A protein surface that mixes hydrophobic side chains with acidic and basic ones poses a double problem: a binder must cover the former closely without stripping the latter of water and leaving them unpaired. The target here was a T9SS type A sorting domain-containing protein from Flavobacterium, possibly a single domain of it.

Target sequence: MLFPNPASDDLNIEIESDIKQMVIYNEQGQQVFLGTQKKENISCLNNGVYTIKIEDEQGEIRTTKFLKK

Starting nanobody (VHH): QVQLVESGGGLVQAGGSLRLSCAASGRTSRIAAMGWFRRAPGKEREFVATISWSSGRTFYTDSVKGRFTISRDHAKNTVSLQMNSLRPEDTAVYYCAAAEIFFGGYEPEFYQYWGQGTRVTVSA

Folding the sequences together gives this model.
Amino acid sequence: MLFPNPASDDLNIEIESDIKQMVIYNEQGQQVFLGTQKKENISCLNNGVYTIKIEDEQGEIRTTKFLKK
Amino acid sequence: QVQLVESGGGLVQAGGSLRLSCAASGRTSRIAAMGWFRRAPGKEREFVATISWSSGRTFYTDSVKGRFTISRDHAKNTVSLQMNSLRPEDTAVYYCAAAEIFFGGYEPEFYQYWGQGTRVTVSA
Repeated sequence: MLFPNPASDDLNIEIESDIKQMVIYNEQGQQVFLGTQKKENISCLNNGVYTIKIEDEQGEIRTTKFLKK
Repeated sequence: QVQLVESGGGLVQAGGSLRLSCAASGRTSRIAAMGWFRRAPGKEREFVATISWSSGRTFYTDSVKGRFTISRDHAKNTVSLQMNSLRPEDTAVYYCAAAEIFFGGYEPEFYQYWGQGTRVTVSA
């Protein structure tokens, strides 16, 4: 079963709001990446399933999972 | 907090065309992508097409490529699906969906907002 939201070495977030902060967590819930931009290089992450949390400049929080390949 | 209303469904002969429309209202600033899913009788909901709200990039399931065109009207907060060369297997309830975070996902769980659906029937 393929996991949804696949990603490679570049994560390209398609969102109109400006991003204040984005955080990526591994399956253990540990923070493994911190960024502030809509395009980030995530080649440092091993392949696997991650959770991304995005805070925009208005303080709104959005969260989803993705698969790093 | 986002409401989606579909229109444009109906009965059409195979080989014909139909245009679906979906209007978004409410907190539309949270929309990152809008698209279409469909559910045929006895089947699970499947991805049809989506368009990124910021970039306009389009994504299609293989069976509709070359026949369906998704487009957006950013000013009216609407998305449309032009369906050409319709086949009986396109018969389904078509649902408009919207996602708050988008980087190419095709799965229903990435879409937080859903319309009530509009029925498309394609007769032989």

Structures and outcomes alike were model predictions, and experiments might show otherwise. Numbering ran sequentially along each chain, not by an antibody scheme. Each variant mutated the binding loops (CDRs) of the running best, initially the starting nanobody, and its mutations were carried forward only if it ranked higher.

The first variant combined S54T and R57K in CDR2. The starting nanobody could not be placed reliably on the target, so the original residues had no known partners. Binding was expected to be weaker than the running best's. Both changes were conservative, and the variant's equally uncertain pose offered no explanation.

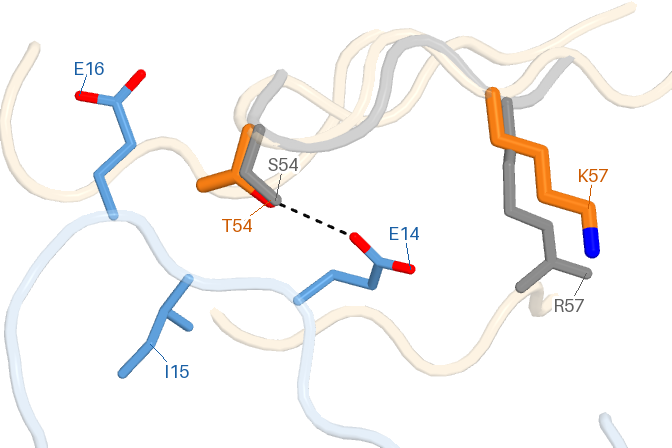
S54T and R57K, with old side chains in gray, new ones in orange and target residues E14, I15 and E16 in blue. Throughout, dashed lines are the polar contacts of just the one model drawn; the description keeps to bonds found in a majority of the models.

E107S replaced a CDR3 glutamate of unknown contacts. This sequence was predicted to bind the target more loosely. Serine removed a negative charge, but no dependable pose showed whether that mattered.

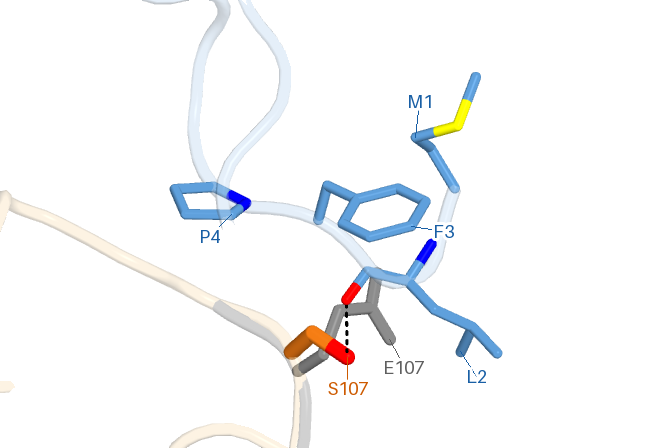
E107S with target residues M1, L2, F3 and P4.

R30S in CDR1 and F110L in CDR3 altered two more residues with unresolved partners. The binder bearing them underperformed the running best in the predictions. The losses of a charge and an aromatic ring could not be told apart.

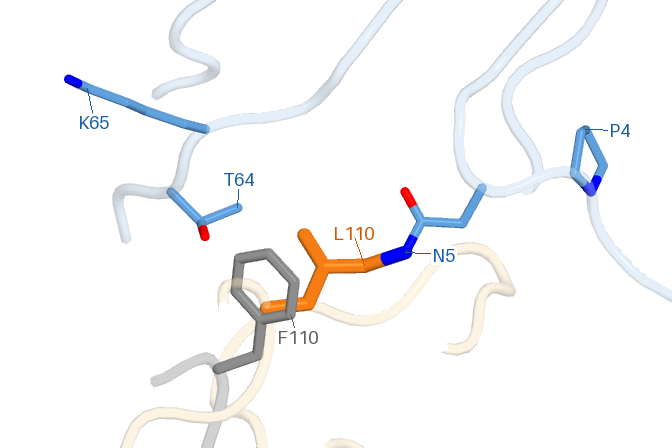
F110L with target residues P4, N5, T64 and K65.

S52N in CDR2 was paired with E107I, neither position having established contacts. Predicted affinity decreased relative to the running best. Placement stayed uncertain, so neither the amide nor the branched hydrocarbon could be blamed.

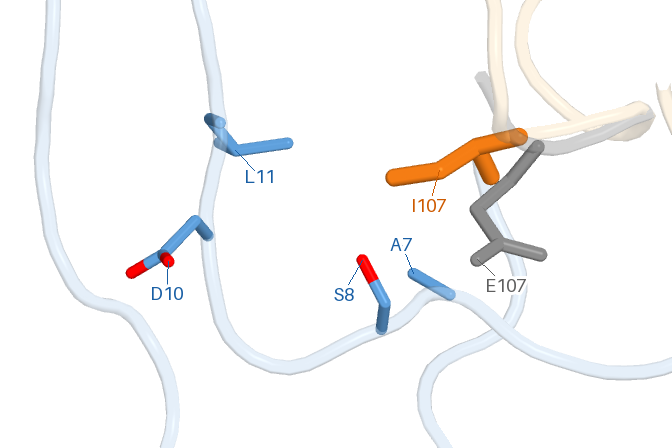
E107I with target residues A7, S8, D10 and L11, the old binder overlaid on the new pose.

S29P changed a CDR1 serine with no assigned partner. Binding was expected to be weaker than the running best's. Proline might have restricted the loop unfavorably, though no reliable structure supported this.

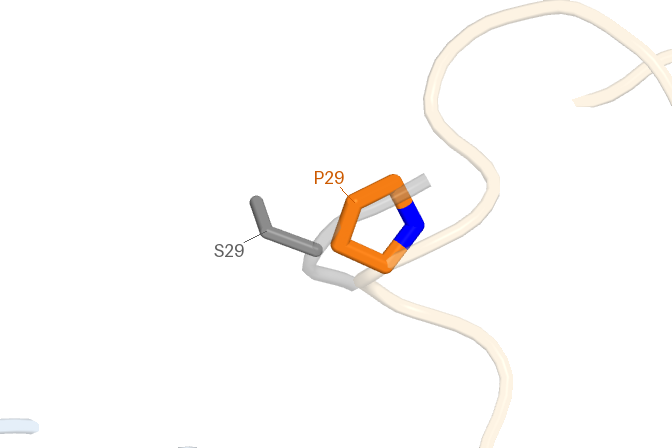
S29P, with no target residue close enough to draw.

S52H revisited a CDR2 serine whose contacts remained undefined. The sequence containing it bound more loosely in the model. The pose was unresolved, but both enlargements tried here accompanied a decline, hinting at limited room.

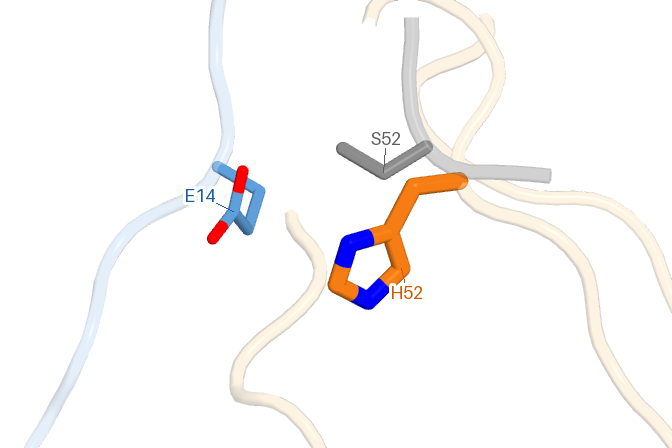
S52H with target residue E14.

E100Q and F103V replaced a CDR3 acid and aromatic residue of undetermined contacts. This binder was predicted to perform like the running best and was not retained. Without a settled pose, tolerance could not be distinguished from opposing effects.

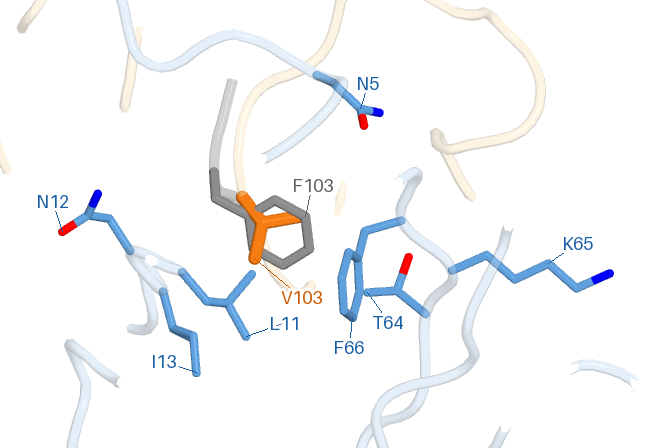
F103V with target residues including L11, I13 and F66.

R57A in CDR2 accompanied I101H in CDR3, again without known prior contacts. Computed affinity decreased against the running best. One mutation removed a charge and the other added polarity, but the structure was too uncertain to implicate either.

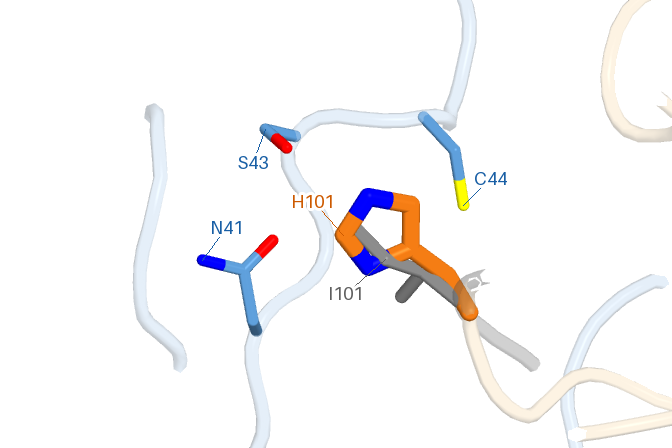
I101H with target residues N41, S43 and C44, the old binder overlaid on the new pose.

S55R in CDR2 and G105A in CDR3 enlarged two small residues of unknown surroundings. Binding was expected to be weaker than the running best's. Crowding or lost flexibility was conceivable, although no new contacts could be assigned.

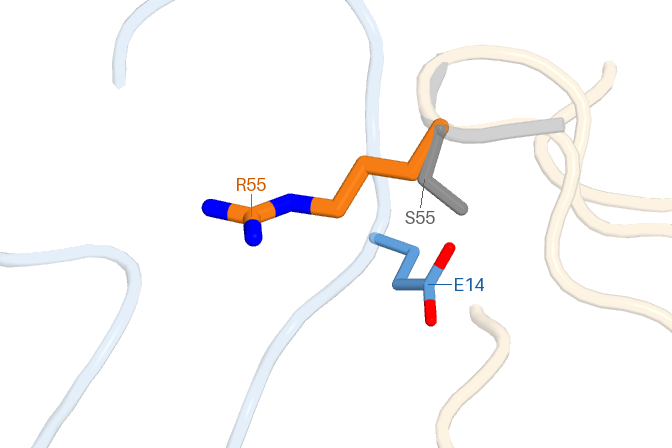
S55R with target residue E14.

F103L changed only the CDR3 phenylalanine at 103, whose partners were still unclear. The sequence was predicted to bind with about unchanged tightness and was set aside. The ring appeared dispensable, yet leucine did not settle the pose.

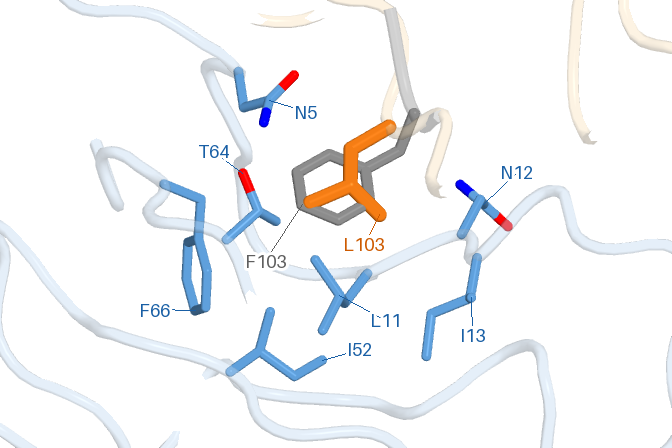
F103L with target residues including L11, I13, I52 and F66.

R30K and E100R altered two charged residues with no defined partners. The binder bearing them was computed to underperform the running best. The charge reversal at 100 was the more drastic change, but it was neither isolated nor structurally explained.

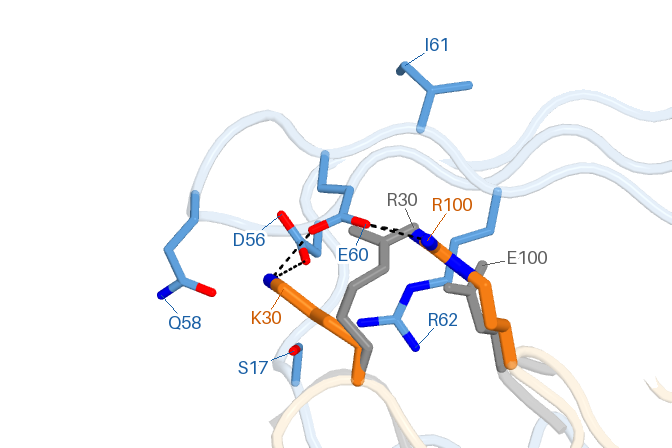
R30K and E100R with target residues including D56, E60 and R62.

F103I and F110E replaced two CDR3 phenylalanines of unresolved contacts. Predicted affinity increased, and this variant became the running best. A credible pose emerged, with binder I103 nestled against target L11, I13 and F66, and the backbone of binder E110 hydrogen-bonded to target T64. Isoleucine plausibly suited that hydrophobic cluster. However, the earlier valine and leucine variants had brought no gain, so the benefit could have come from its particular shape, from E110, or from both.

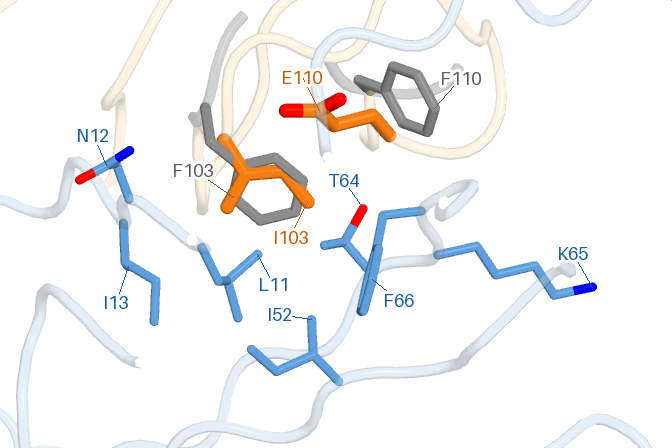
F103I and F110E with target residues including L11, I13, T64 and F66.

R30I and E107L came next. Binder R30 had formed a salt bridge with target E60 and a hydrogen bond to the backbone of target I61, while lying near the like-charged target R62. Binder E107 had no persistent contact. Binding was expected to be far stronger than the running best's, and both mutations were carried forward.

Binder I30 only grazed target E16, whereas L107 lay against target V49, K65, F66 and L67. Elsewhere, binder E100 gained a salt bridge with target R62, I101 reached target I15, and I103 reached target I52. Covering the hydrophobic patch and relieving repulsion near target R62 may together have outweighed the lost polar bonds, though neither mutation was tested alone. The earlier, unfavorable isoleucine variant at 107 had differed in shape, companion mutation and background.

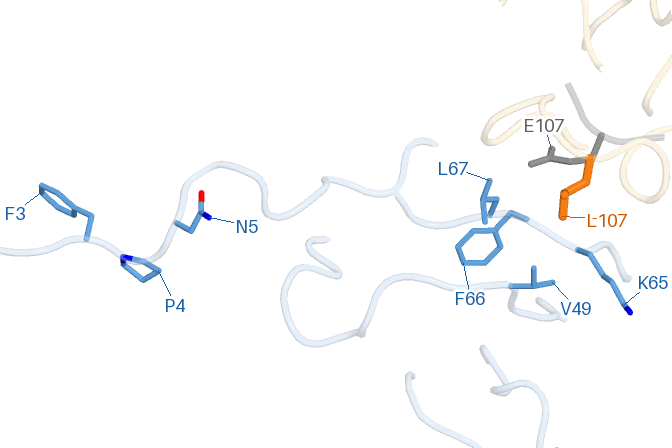
E107L with target residues including V49, K65, F66 and L67.

G105S added a side chain to a CDR3 glycine that made no lasting contact. The sequence was predicted to bind more loosely than the running best. Binder S105 met target F66 and L67, but I103 lost its contact with target I13. A hydroxyl beside nonpolar groups, or an altered loop shape, may have been costly. The latter would also fit the earlier variant containing G105A.

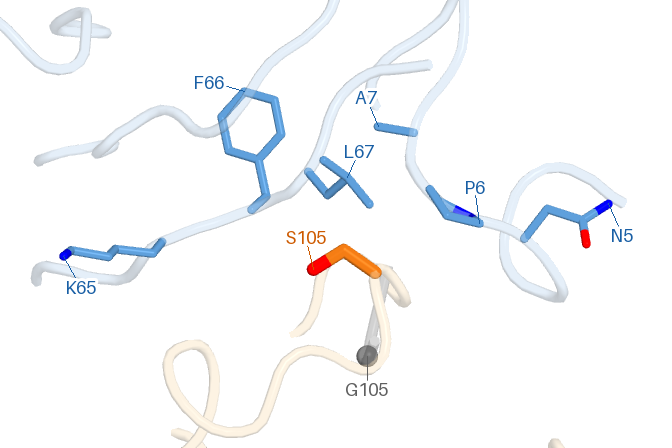
G105S with target residues including F66 and L67.

A32G in CDR1 was combined with S55T in CDR2. Binder A32 had rested against target E14, which S55 only brushed. This binder underperformed the running best in the model. T55 packed against and hydrogen-bonded to target E14, G32 lost steady contact, and the pose shifted. Binder I30, S54 and R57 gained contacts with target E60, E16 and F3, respectively. These apparently failed to compensate for three lost binder–target interactions: the S54–E14 hydrogen bond, the E100–R62 salt bridge and I101–I15 packing.

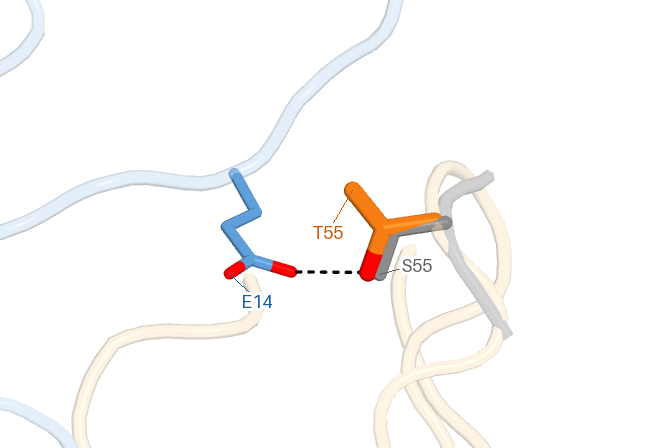
S55T with target residue E14, the old binder overlaid on the new pose.

Y106G and L107N changed adjacent CDR3 residues. The tyrosine had touched target K69, and the leucine target V49, K65, F66 and L67. Predicted affinity was roughly maintained, and the running best stood. In a shifted pose, binder G106 skimmed target P4 and N5, and N107 met target F3. Binder E100 lost its salt bridge, and I103 lost target I13 and I52. Binder I30, however, gained packing against target E60 and R62 and a backbone hydrogen bond to the latter. This rearrangement may have offset the losses.

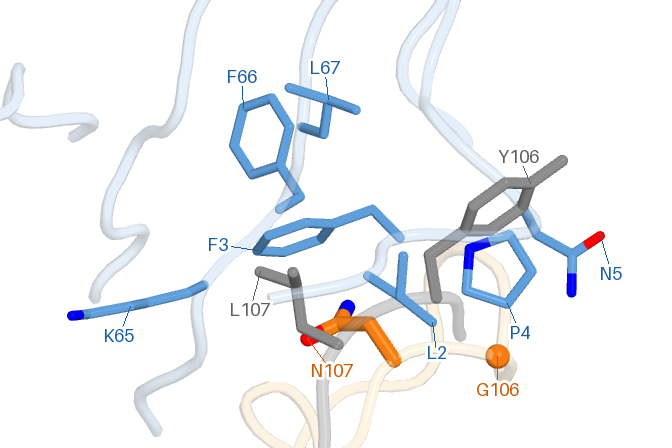
Y106G and L107N with target residues including F3, P4, N5 and F66.

F59I replaced a CDR2 phenylalanine that had no sustained contact with the target. Binding was expected to be stronger than the running best's, and the mutation was kept. Binder I59 also made no sustained contact, so the interface did not explain the gain.

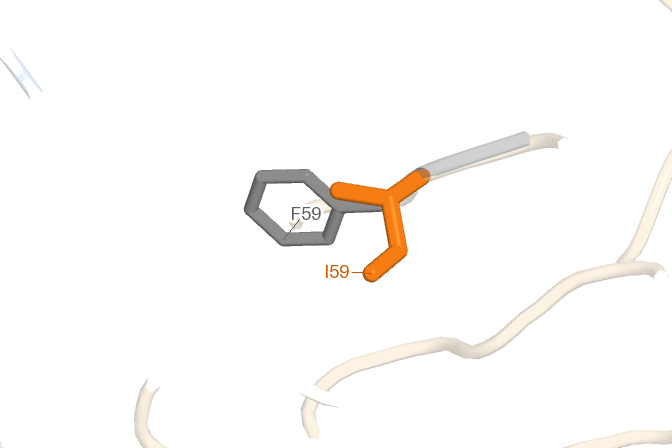
F59I, with no target residue close enough to draw.

The overall best design carried R30I, F59I, F103I, E107L and F110E. It was predicted to bind far better than the start, with moderate confidence in its interface.

Final sequence: QVQLVESGGGLVQAGGSLRLSCAASGRTSIIAAMGWFRRAPGKEREFVATISWSSGRTIYTDSVKGRFTISRDHAKNTVSLQMNSLRPEDTAVYYCAAAEIFIGGYLPEEYQYWGQGTRVTVSA

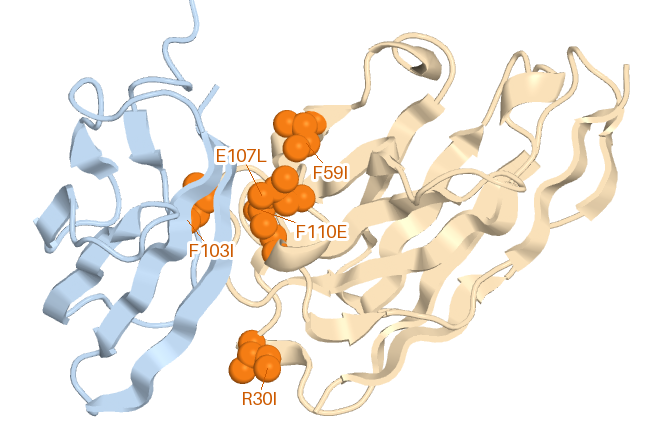
The final complex, with the target pale blue, the binder pale orange and side chains differing from the start as orange spheres.

The predictions favored an interface carried by CDR3, with aliphatic side chains covering the target's hydrophobic residues. Binder I101 lay on target I15, I54, R62 and T64, I103 on target L11, I13, I52 and F66, and L107 on target V49, K65, F66 and L67. Binder Y106 and E110 packed against target K69 and K65, respectively, although a shifted pose tolerated losing Y106 and L107 together. Among the polar contacts, acidic binder E100 paired with target R62. Target E14 took hydrogen bonds from the small hydroxyl-bearing binder S52 and S54, and paired backbone to backbone with binder F102.

The predictions also favored isoleucine at binder 59, for unexplained reasons, and glycine at 105. More tentatively, they argued against bulk at binder 52 and positive charge at 30, near target R62, although binder R27 remained close to that arginine. They did not reward new contacts gained at the expense of the existing CDR3 packing and salt bridge.